Researcher: How does a nanobody grip a site where charged and polar side chains sit among methionines and leucines? The target is a bacterial XRE family transcriptional regulator.

Target sequence: MSVSYKKLWIHLIEKNMKRTDLIKLTGITSNTLANMGKDEYISMKNLERICKAMNLTPSDILEFVED

Starting nanobody: QVQLQESGGGLVQAGGSLRLSCAASGTTVSINPMGWYRQAPGKQREWVAGIYTSGHITYADFVKGRFTISRDNAKNTVFLQMNSLKPEDTAVYYCNRLFTSLGESASPWGKGTQVTVSS

Co-folded model of the target and the binder:
């Protein structure tokens, strides 16, 4: 099992938002954003920050995929 | 239940301006990213502008600085100031949340407000 943030990137593209805008919008660090770009796990606190900023649930942001 | 009431549309000559309003109930615009959309005859509904709870704003490329989205949290209302209107802006304009969460019913659309731009 691994994680994919593809759903999040699609949301951003559809609304003309750059990935780097997430830092200011959510309070995540640039390092956290870089890890998400590599499909690495993030803390539950960072997931909460993203969900609150976009008013979305975790399942709207990520999915687990088979390796 | 989410209800959205758009107003402020009308007939205007090219180069003119209109200000659209969206009165929301059943959702709170200060804590939900909101947006404007439009649908021209025979076309799919398309996103126009969005405003996030932080105040961050995004626009579709075709807006090219002509429109401004804003909100009044006290009135639970979102606005779209449209300047330098072109005939290609003719459409029914709708407001809605920018995103619908998985496991929620899709937010209902309002009736929209007609914007007609004559040459």
């Amino acid at each position: 099992m691994s994680v994919s943030y593809k759903k999040l990137w699609i949301h951003l593209i559809e609304k003309n938002m750059k990935r780097t805008d997430l830092i200011k919008l959510t309070g995540i660090t640039s390092n956290t954003l870089a890890n998400m770009g590599k499909d690495e796990y993030i803390s539950m606190k960072n997931l909460e920050r993203i969900c609150k900023a976009m008013n979305l649930t975790p399942s709207d942001i990520l999915e687990f995929v088979e390796d | 239940q989410v209800q959205l009431q758009e107003s402020g549309g009308g007939l205007v000559q090219a180069g003119g301006s209109l200000r659209l309003s969206c009165a929301a109930s059943g959702t709170t615009v200060s804590i939900n990213p909101m947006g404007w959309y439009r649908q021209a005859p025979g076309k799919q509904r398309e996103w126009v502008a969005g405003i996030y709870t932080s105040g961050h704003i995004t626009y579709a490329d075709f807006v090219k600085g002509r429109f401004t989205i804003s909100r009044d949290n006290a009135k639970n209302t979102v606005f779209l100031q449209m300047n330098s209107l072109k005939p290609e802006d003719t459409a029914v304009y709708y407001c809605n949340r920018l995103f619908t969460s998985l496991g929620e019913s899709a937010s209902p659309w309002g009736k929209g407000t007609q914007v007609t731009v004559s040459s």

Modeller: It has to cover the greasy groups while giving buried polar atoms hydrogen-bond partners. Every structure and binding change here is computed, not measured. Numbering runs sequentially along each chain, without an antibody scheme, and each design is compared with the working design, the best so far.

Researcher: What do H56K and T58V, in CDR2, do to affinity?

Modeller: They sharply reduce predicted affinity. His56 rests against target Asp21, while Thr58 hydrogen-bonds to the backbone of target Lys15 and touches Asn16 and Met17. The mutant has no reliable pose. Valine lacks threonine's hydroxyl, a plausible cost, but either mutation could be responsible.

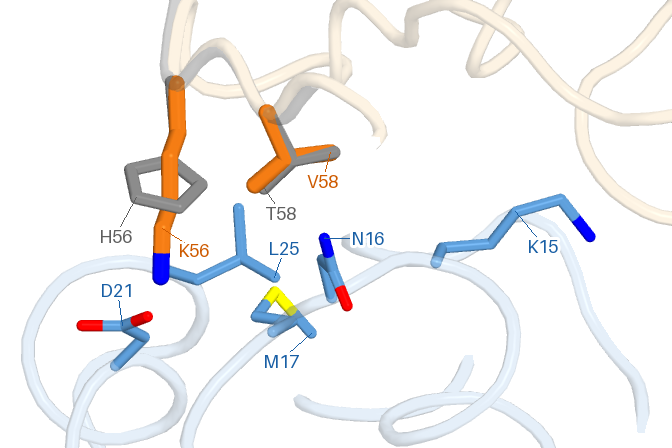
H56K and T58V overlaid on the earlier pose near target Lys15 and Asp21, with old side chains gray, new ones orange and target residues blue. The close-ups each come from a single predicted structure, whose polar contacts are dashed; some don't hold up in repeat predictions, and the text doesn't count them.

Researcher: Could I31V with F99W weaken the interaction?

Modeller: Yes, the prediction is weaker, with an uncertain pose. Ile31 in CDR1 only grazes target Asn55, whereas Phe99 in CDR3 nestles against target His11, Lys15, Met54 and Leu56. Tryptophan may fit that patch less well.

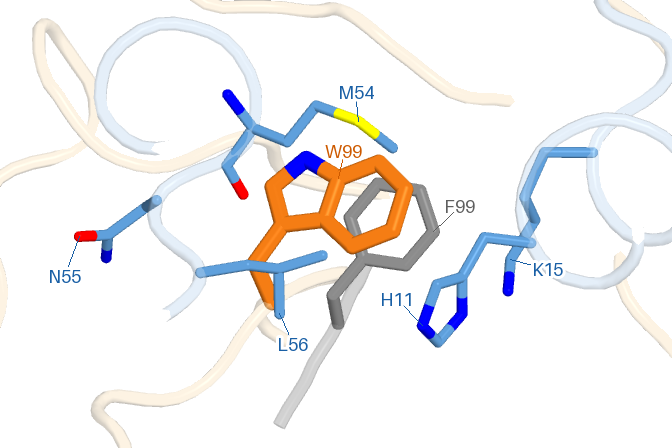
F99W overlaid on the earlier pose beside target His11, Lys15, Met54 and Leu56.

Researcher: Do P33Y and Y59F make a weaker binder?

Modeller: Yes, far weaker in the model, and it cannot be placed confidently. Pro33 in CDR1 lies against target Met54, and tyrosine there is bulkier and frees the backbone. Tyr59 in CDR2 bonds to target Asn16 through its backbone, which phenylalanine could also do, so I tentatively suspect position 33.

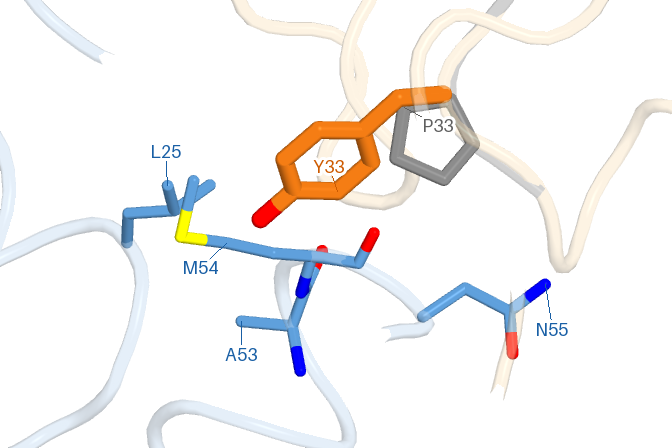
P33Y overlaid on the earlier pose near target Ala53, Met54 and Asn55.

Researcher: Verdict on F99I with T100D?

Modeller: Predicted to be very detrimental, with no dependable pose. Isoleucine is hydrophobic but lacks the flat ring of Phe99. Aspartate adds charge where Thr100 brushes target Leu56. Either could upset this part of CDR3.

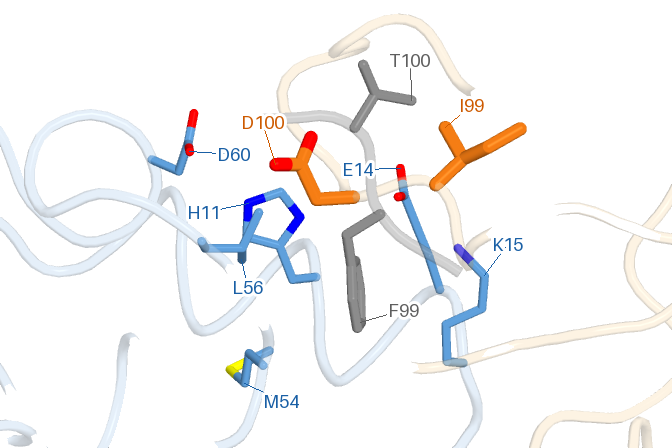
F99I and T100D overlaid on the earlier pose near target His11, Leu56 and Asp60.

Researcher: How does the Y52F, F99M variant compare with the working design?

Modeller: It is expected to bind much more weakly, and its placement is unresolved. Tyr52 in CDR2 covers target Met17 and Leu25. Phenylalanine keeps that ring without the hydroxyl, while methionine trades the ring of Phe99 for a flexible chain. Hydrophobicity alone seems insufficient.

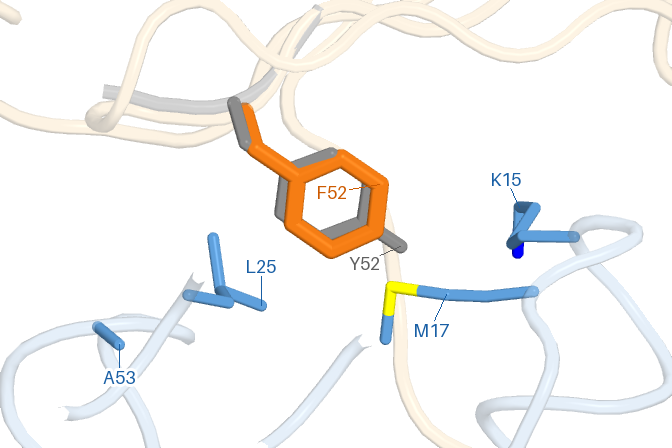
Y52F overlaid on the earlier pose beside target Met17 and Leu25.

Researcher: What follows from T58V with L102R?

Modeller: Decline, as modelled, without a trustworthy pose. Valine again removes the hydroxyl of Thr58 beside target Lys15. Leu102 in CDR3 bonds to target Asp60 through its backbone. Arginine might pair with that acid, but no net benefit appears.

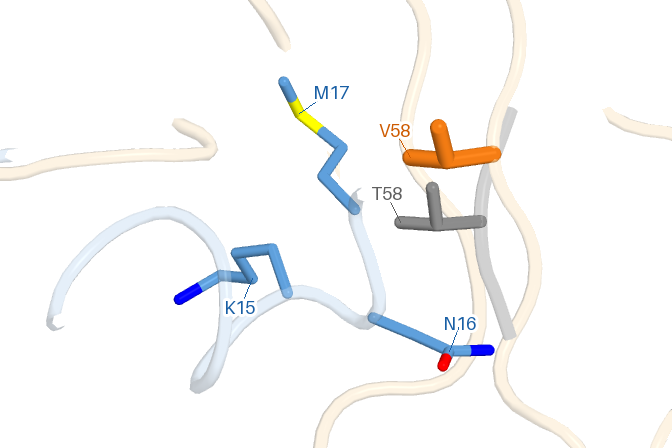
T58V beside target Lys15, Asn16 and Met17.

Researcher: What do T58S and Y59R do to affinity?

Modeller: Predicted affinity falls steeply, and no clear pose emerges. Serine keeps the hydroxyl of Thr58 but drops its methyl group. Arginine replaces the ring of Tyr59, whose backbone meets target Asn16. Both might unsettle this stretch of CDR2.

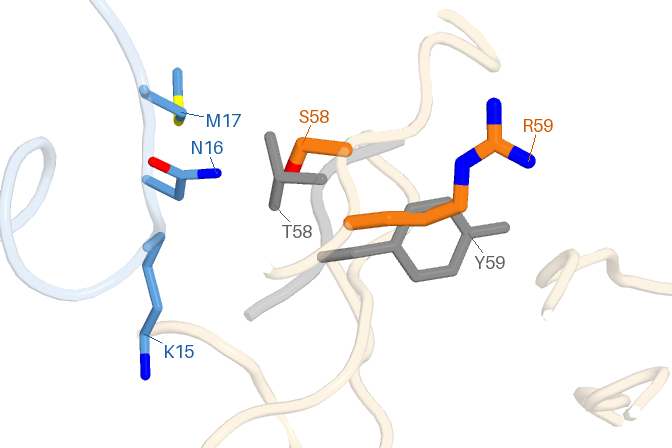
T58S and Y59R near target Lys15, Asn16 and Met17.

Researcher: Could H56R with L102G weaken the interaction?

Modeller: Yes, it likely weakens it greatly, leaving the pose in doubt. Arginine, like lysine earlier, offers target Asp21 a positive charge, yet neither design benefits. Glycine may also loosen the backbone that Leu102 presents to target Asp60.

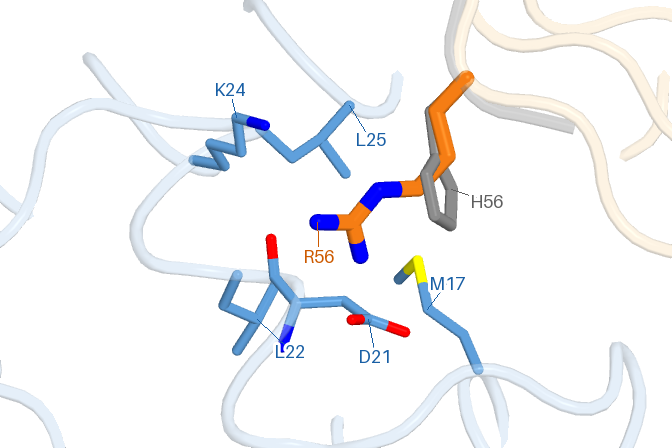
H56R overlaid on the earlier pose near target Asp21, Lys24 and Leu25.

Researcher: Do N32H and L98E make a weaker binder?

Modeller: Much weaker, by prediction, with no settled pose. Asn32 in CDR1 hydrogen-bonds to target Asn55, and histidine changes that geometry. Leu98 in CDR3 lies against target Lys15 and bonds to it through the backbone. Glutamate complements the charge but may cover the lysine's carbon chain poorly.

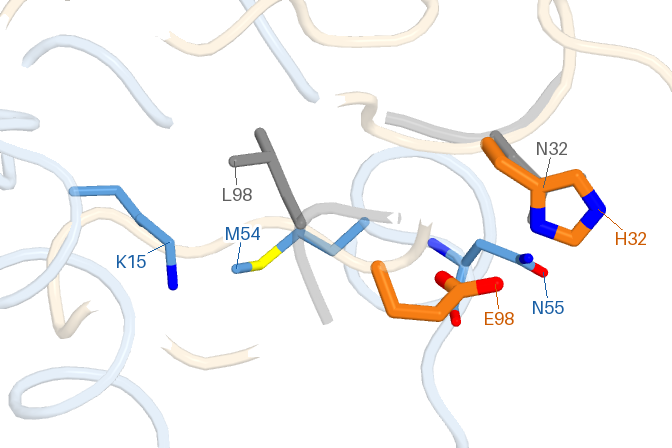
L98E and N32H overlaid on the earlier pose near target Lys15, Met54 and Asn55.

Researcher: Verdict on I31K with S54N?

Modeller: Beneficial in the prediction, so both enter the working design. Ser54 in CDR2 only skims target Leu25, while the larger asparagine settles against it. Lys31 makes no lasting contact, giving up the faint one between Ile31 and target Asn55. Better coverage of Leu25 may explain the gain, though neither mutation is isolated.

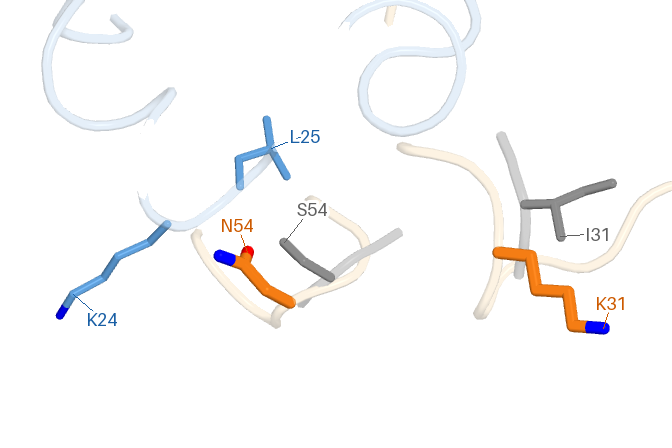
S54N and I31K, with target Lys24 and Leu25.

Researcher: How does the S101P, G103S variant compare with the working design?

Modeller: It should bind more tightly, and both mutations are kept. Ser101 hydrogen-bonds to target Asp60, whereas proline leans on target Asn55 and Leu56. Ser103 lightly touches target Thr57, where glycine has no steady contact. Added packing and a stiffer CDR3 may outweigh the lost bond.

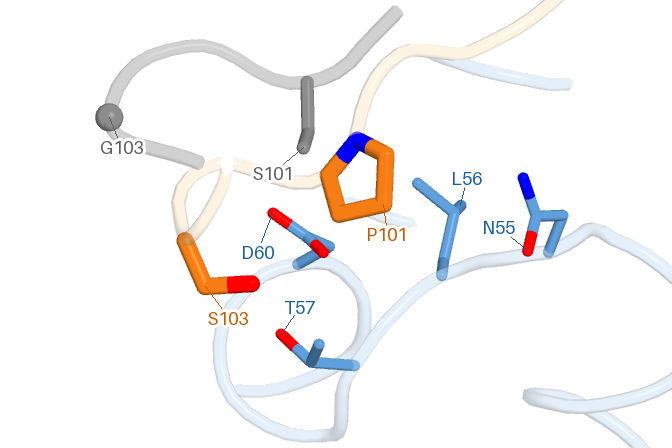
S101P and G103S near target Asn55, Leu56, Thr57 and Asp60.

Researcher: What follows from Y52L with I57T?

Modeller: Decline, and a large predicted one, with no credible pose. Leucine removes the ring of Tyr52 from target Met17 and Leu25. Ile57 in CDR2 has no steady target contact, making position 52 the likelier cause.

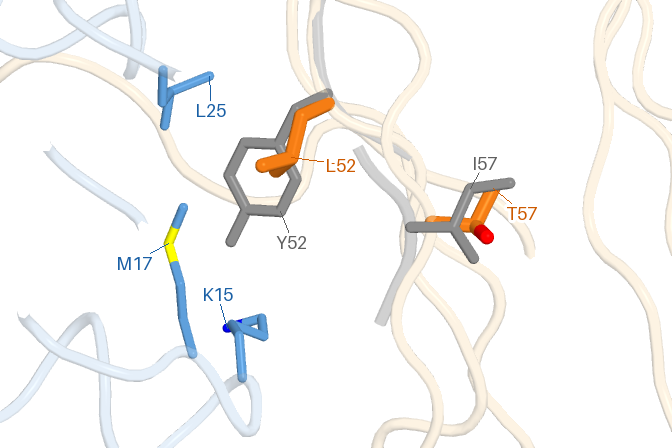
Y52L and I57T overlaid on the earlier pose near target Met17 and Leu25.

Researcher: What does I57T do to affinity when paired with A106G?

Modeller: The pair raises predicted affinity and joins the working design. Neither position holds a target contact before or after. Elsewhere, the Phe99 backbone gains a hydrogen bond to target Asn55, and Leu102 loses its packing against target Asp60. Gly106 might let CDR3 resettle, but the contacts give no direct explanation. Since Thr57 is tolerated here, Y52L looks responsible for the previous loss.

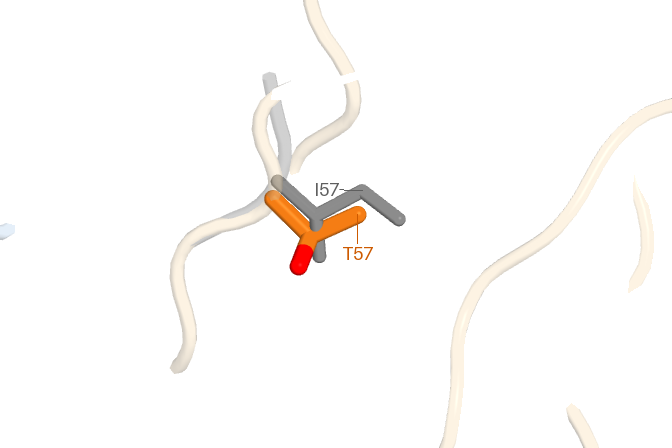
I57T, with no target residue close enough to be drawn.

Researcher: Could T58D with F99S weaken the interaction?

Modeller: Yes, severely in the model, which finds no convincing pose. Aspartate cannot donate a hydrogen bond to the target's Lys15 backbone as threonine can. Serine removes the ring of Phe99, probably leaving target Met54 and Leu56 poorly covered.

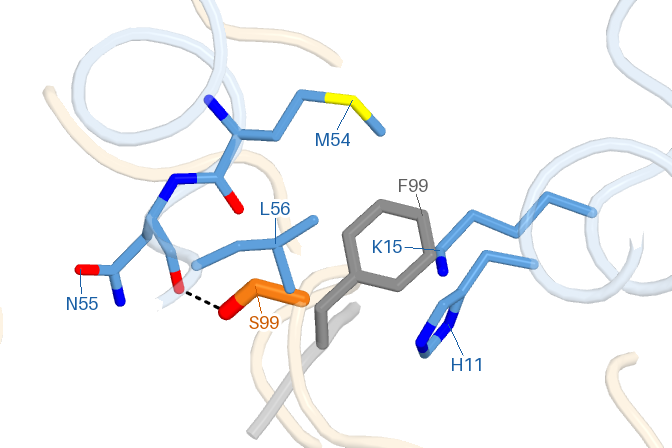
F99S near target His11, Lys15, Met54 and Leu56.

Researcher: Do T58Q and L98E make a weaker binder?

Modeller: Yes, a far weaker one is expected, of uncertain placement. Both original residues engage target Lys15. Glutamine can donate a hydrogen bond but may be too long to stand in for Thr58, and glutamate again sacrifices the nonpolar surface of Leu98.

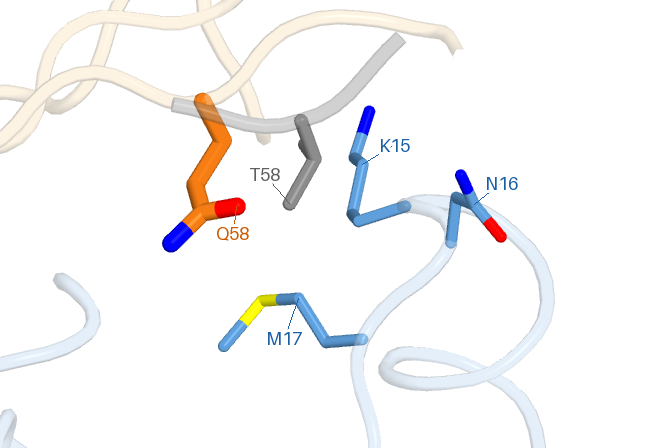
T58Q beside target Lys15, Asn16 and Met17.

Researcher: Verdict on Y52K with Y59N?

Modeller: Strongly detrimental, as computed, with no firm pose. Lysine puts a charge where Tyr52 covers the nonpolar target residues Met17 and Leu25. Asparagine could keep the backbone bond from position 59 to target Asn16, though losing that tyrosine might disturb CDR2.

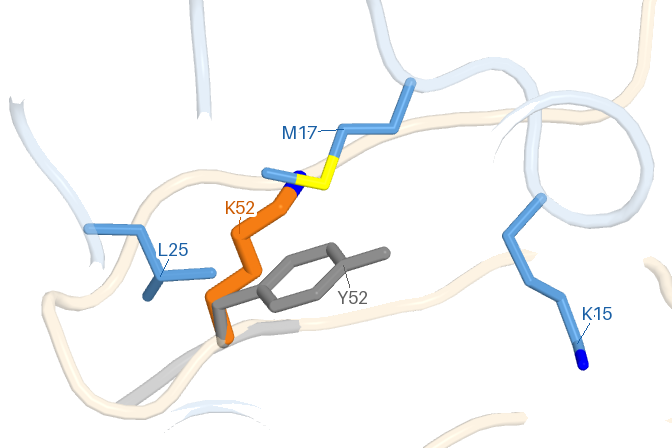
Y52K overlaid on the earlier pose near target Met17 and Leu25.

Researcher: How does the Y52S, L102M variant compare with the working design?

Modeller: It is predicted to bind more weakly, in a shifted pose. Ser52 bonds to the backbone of target Leu25 and touches Leu25 and Ala53, but leaves Met17. Met102 keeps the backbone bond to target Asp60 and packs against Lys7, Ser59 and Asp60.

On the binder, Lys31 and Tyr37 gain bonds to target Asn55 and Lys15 respectively, and Trp47 moves from target Asn16 to Met17. However, Asn54 leaves target Leu25, and His56 loses the hydrogen bond it makes to target Asp21 in the working design. The new contacts apparently fail to compensate.

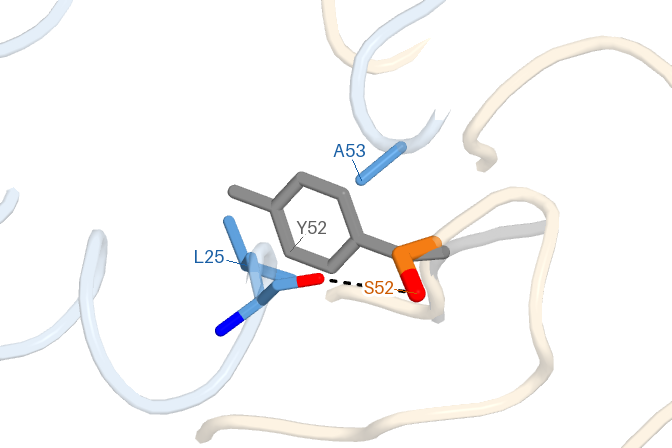
Y52S near target Leu25 and Ala53, with the old binder laid onto the new pose.

Researcher: What follows from N32T with L98Y?

Modeller: Decline, modelled as large, with the pose undetermined. Threonine may not reach target Asn55 as Asn32 does, and tyrosine may fit against target Lys15 less well than Leu98.

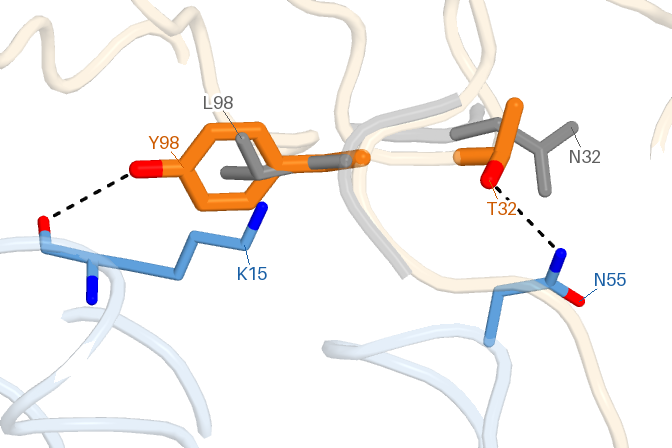
L98Y and N32T near target Lys15 and Asn55.

Researcher: What do N32P and T58S do to affinity?

Modeller: They reduce it in the prediction. Pro32 touches target Asn55 but loses the hydrogen bond. Ser58 keeps the bond to the target's Lys15 backbone but no longer packs against Asn16, suggesting that threonine's methyl matters too. Pro101 gains contact with target Leu56, while the bonds from His56 to target Asp21 and from Phe99 to target Asn55 disappear.

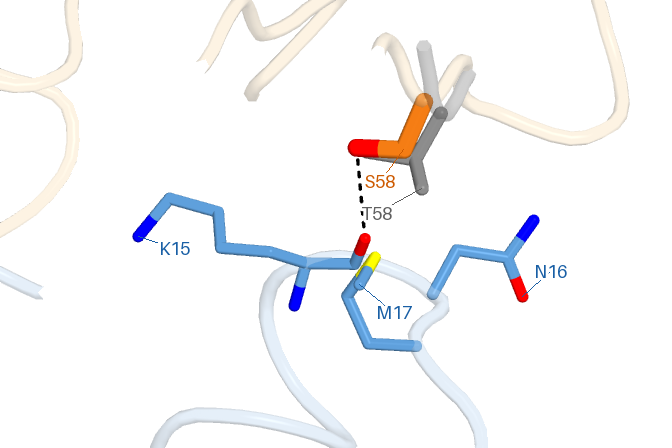
T58S beside target Lys15, Asn16 and Met17.

Researcher: Which design is best overall?

Modeller: The one carrying I31K, S54N, I57T, S101P, G103S and A106G. Its predicted binding is far better than the start's, with a confidently modelled interface.

Final sequence: QVQLQESGGGLVQAGGSLRLSCAASGTTVSKNPMGWYRQAPGKQREWVAGIYTNGHTTYADFVKGRFTISRDNAKNTVFLQMNSLKPEDTAVYYCNRLFTPLSESGSPWGKGTQVTVSS

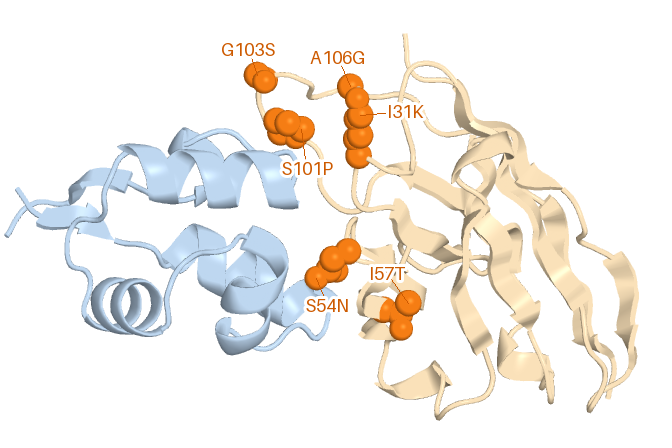
The final complex, target pale blue and binder pale orange, with side chains that differ from the start as orange spheres.

Researcher: What does this target want from a binder?

Modeller: The predictions favor phenylalanine at binder position 99 against target His11, Lys15, Met54 and Leu56, and tyrosine at 52 over target Met17 and Leu25. Around target Lys15 and Asn16, they favor Thr58 with both hydroxyl and methyl, nonpolar Leu98 and the Tyr59 backbone, supported by framework Trp47 and Asp61. Binder Asn32 and His56 supply hydrogen bonds to target Asn55 and Asp21, Pro33 meets target Met54, and the Leu102 backbone holds target Asp60.

The predicted gains come from the margins, in designs with Asn54 against target Leu25, Pro101 against target Asn55, or changes at noncontacting loop positions. Mutations always come in pairs, so individual preferences remain inferences. Still, the predictions argue against replacing the rings at 52 and 99, altering Thr58 or Asn32, or adding charge at 56 or 98 just because an opposite charge lies nearby.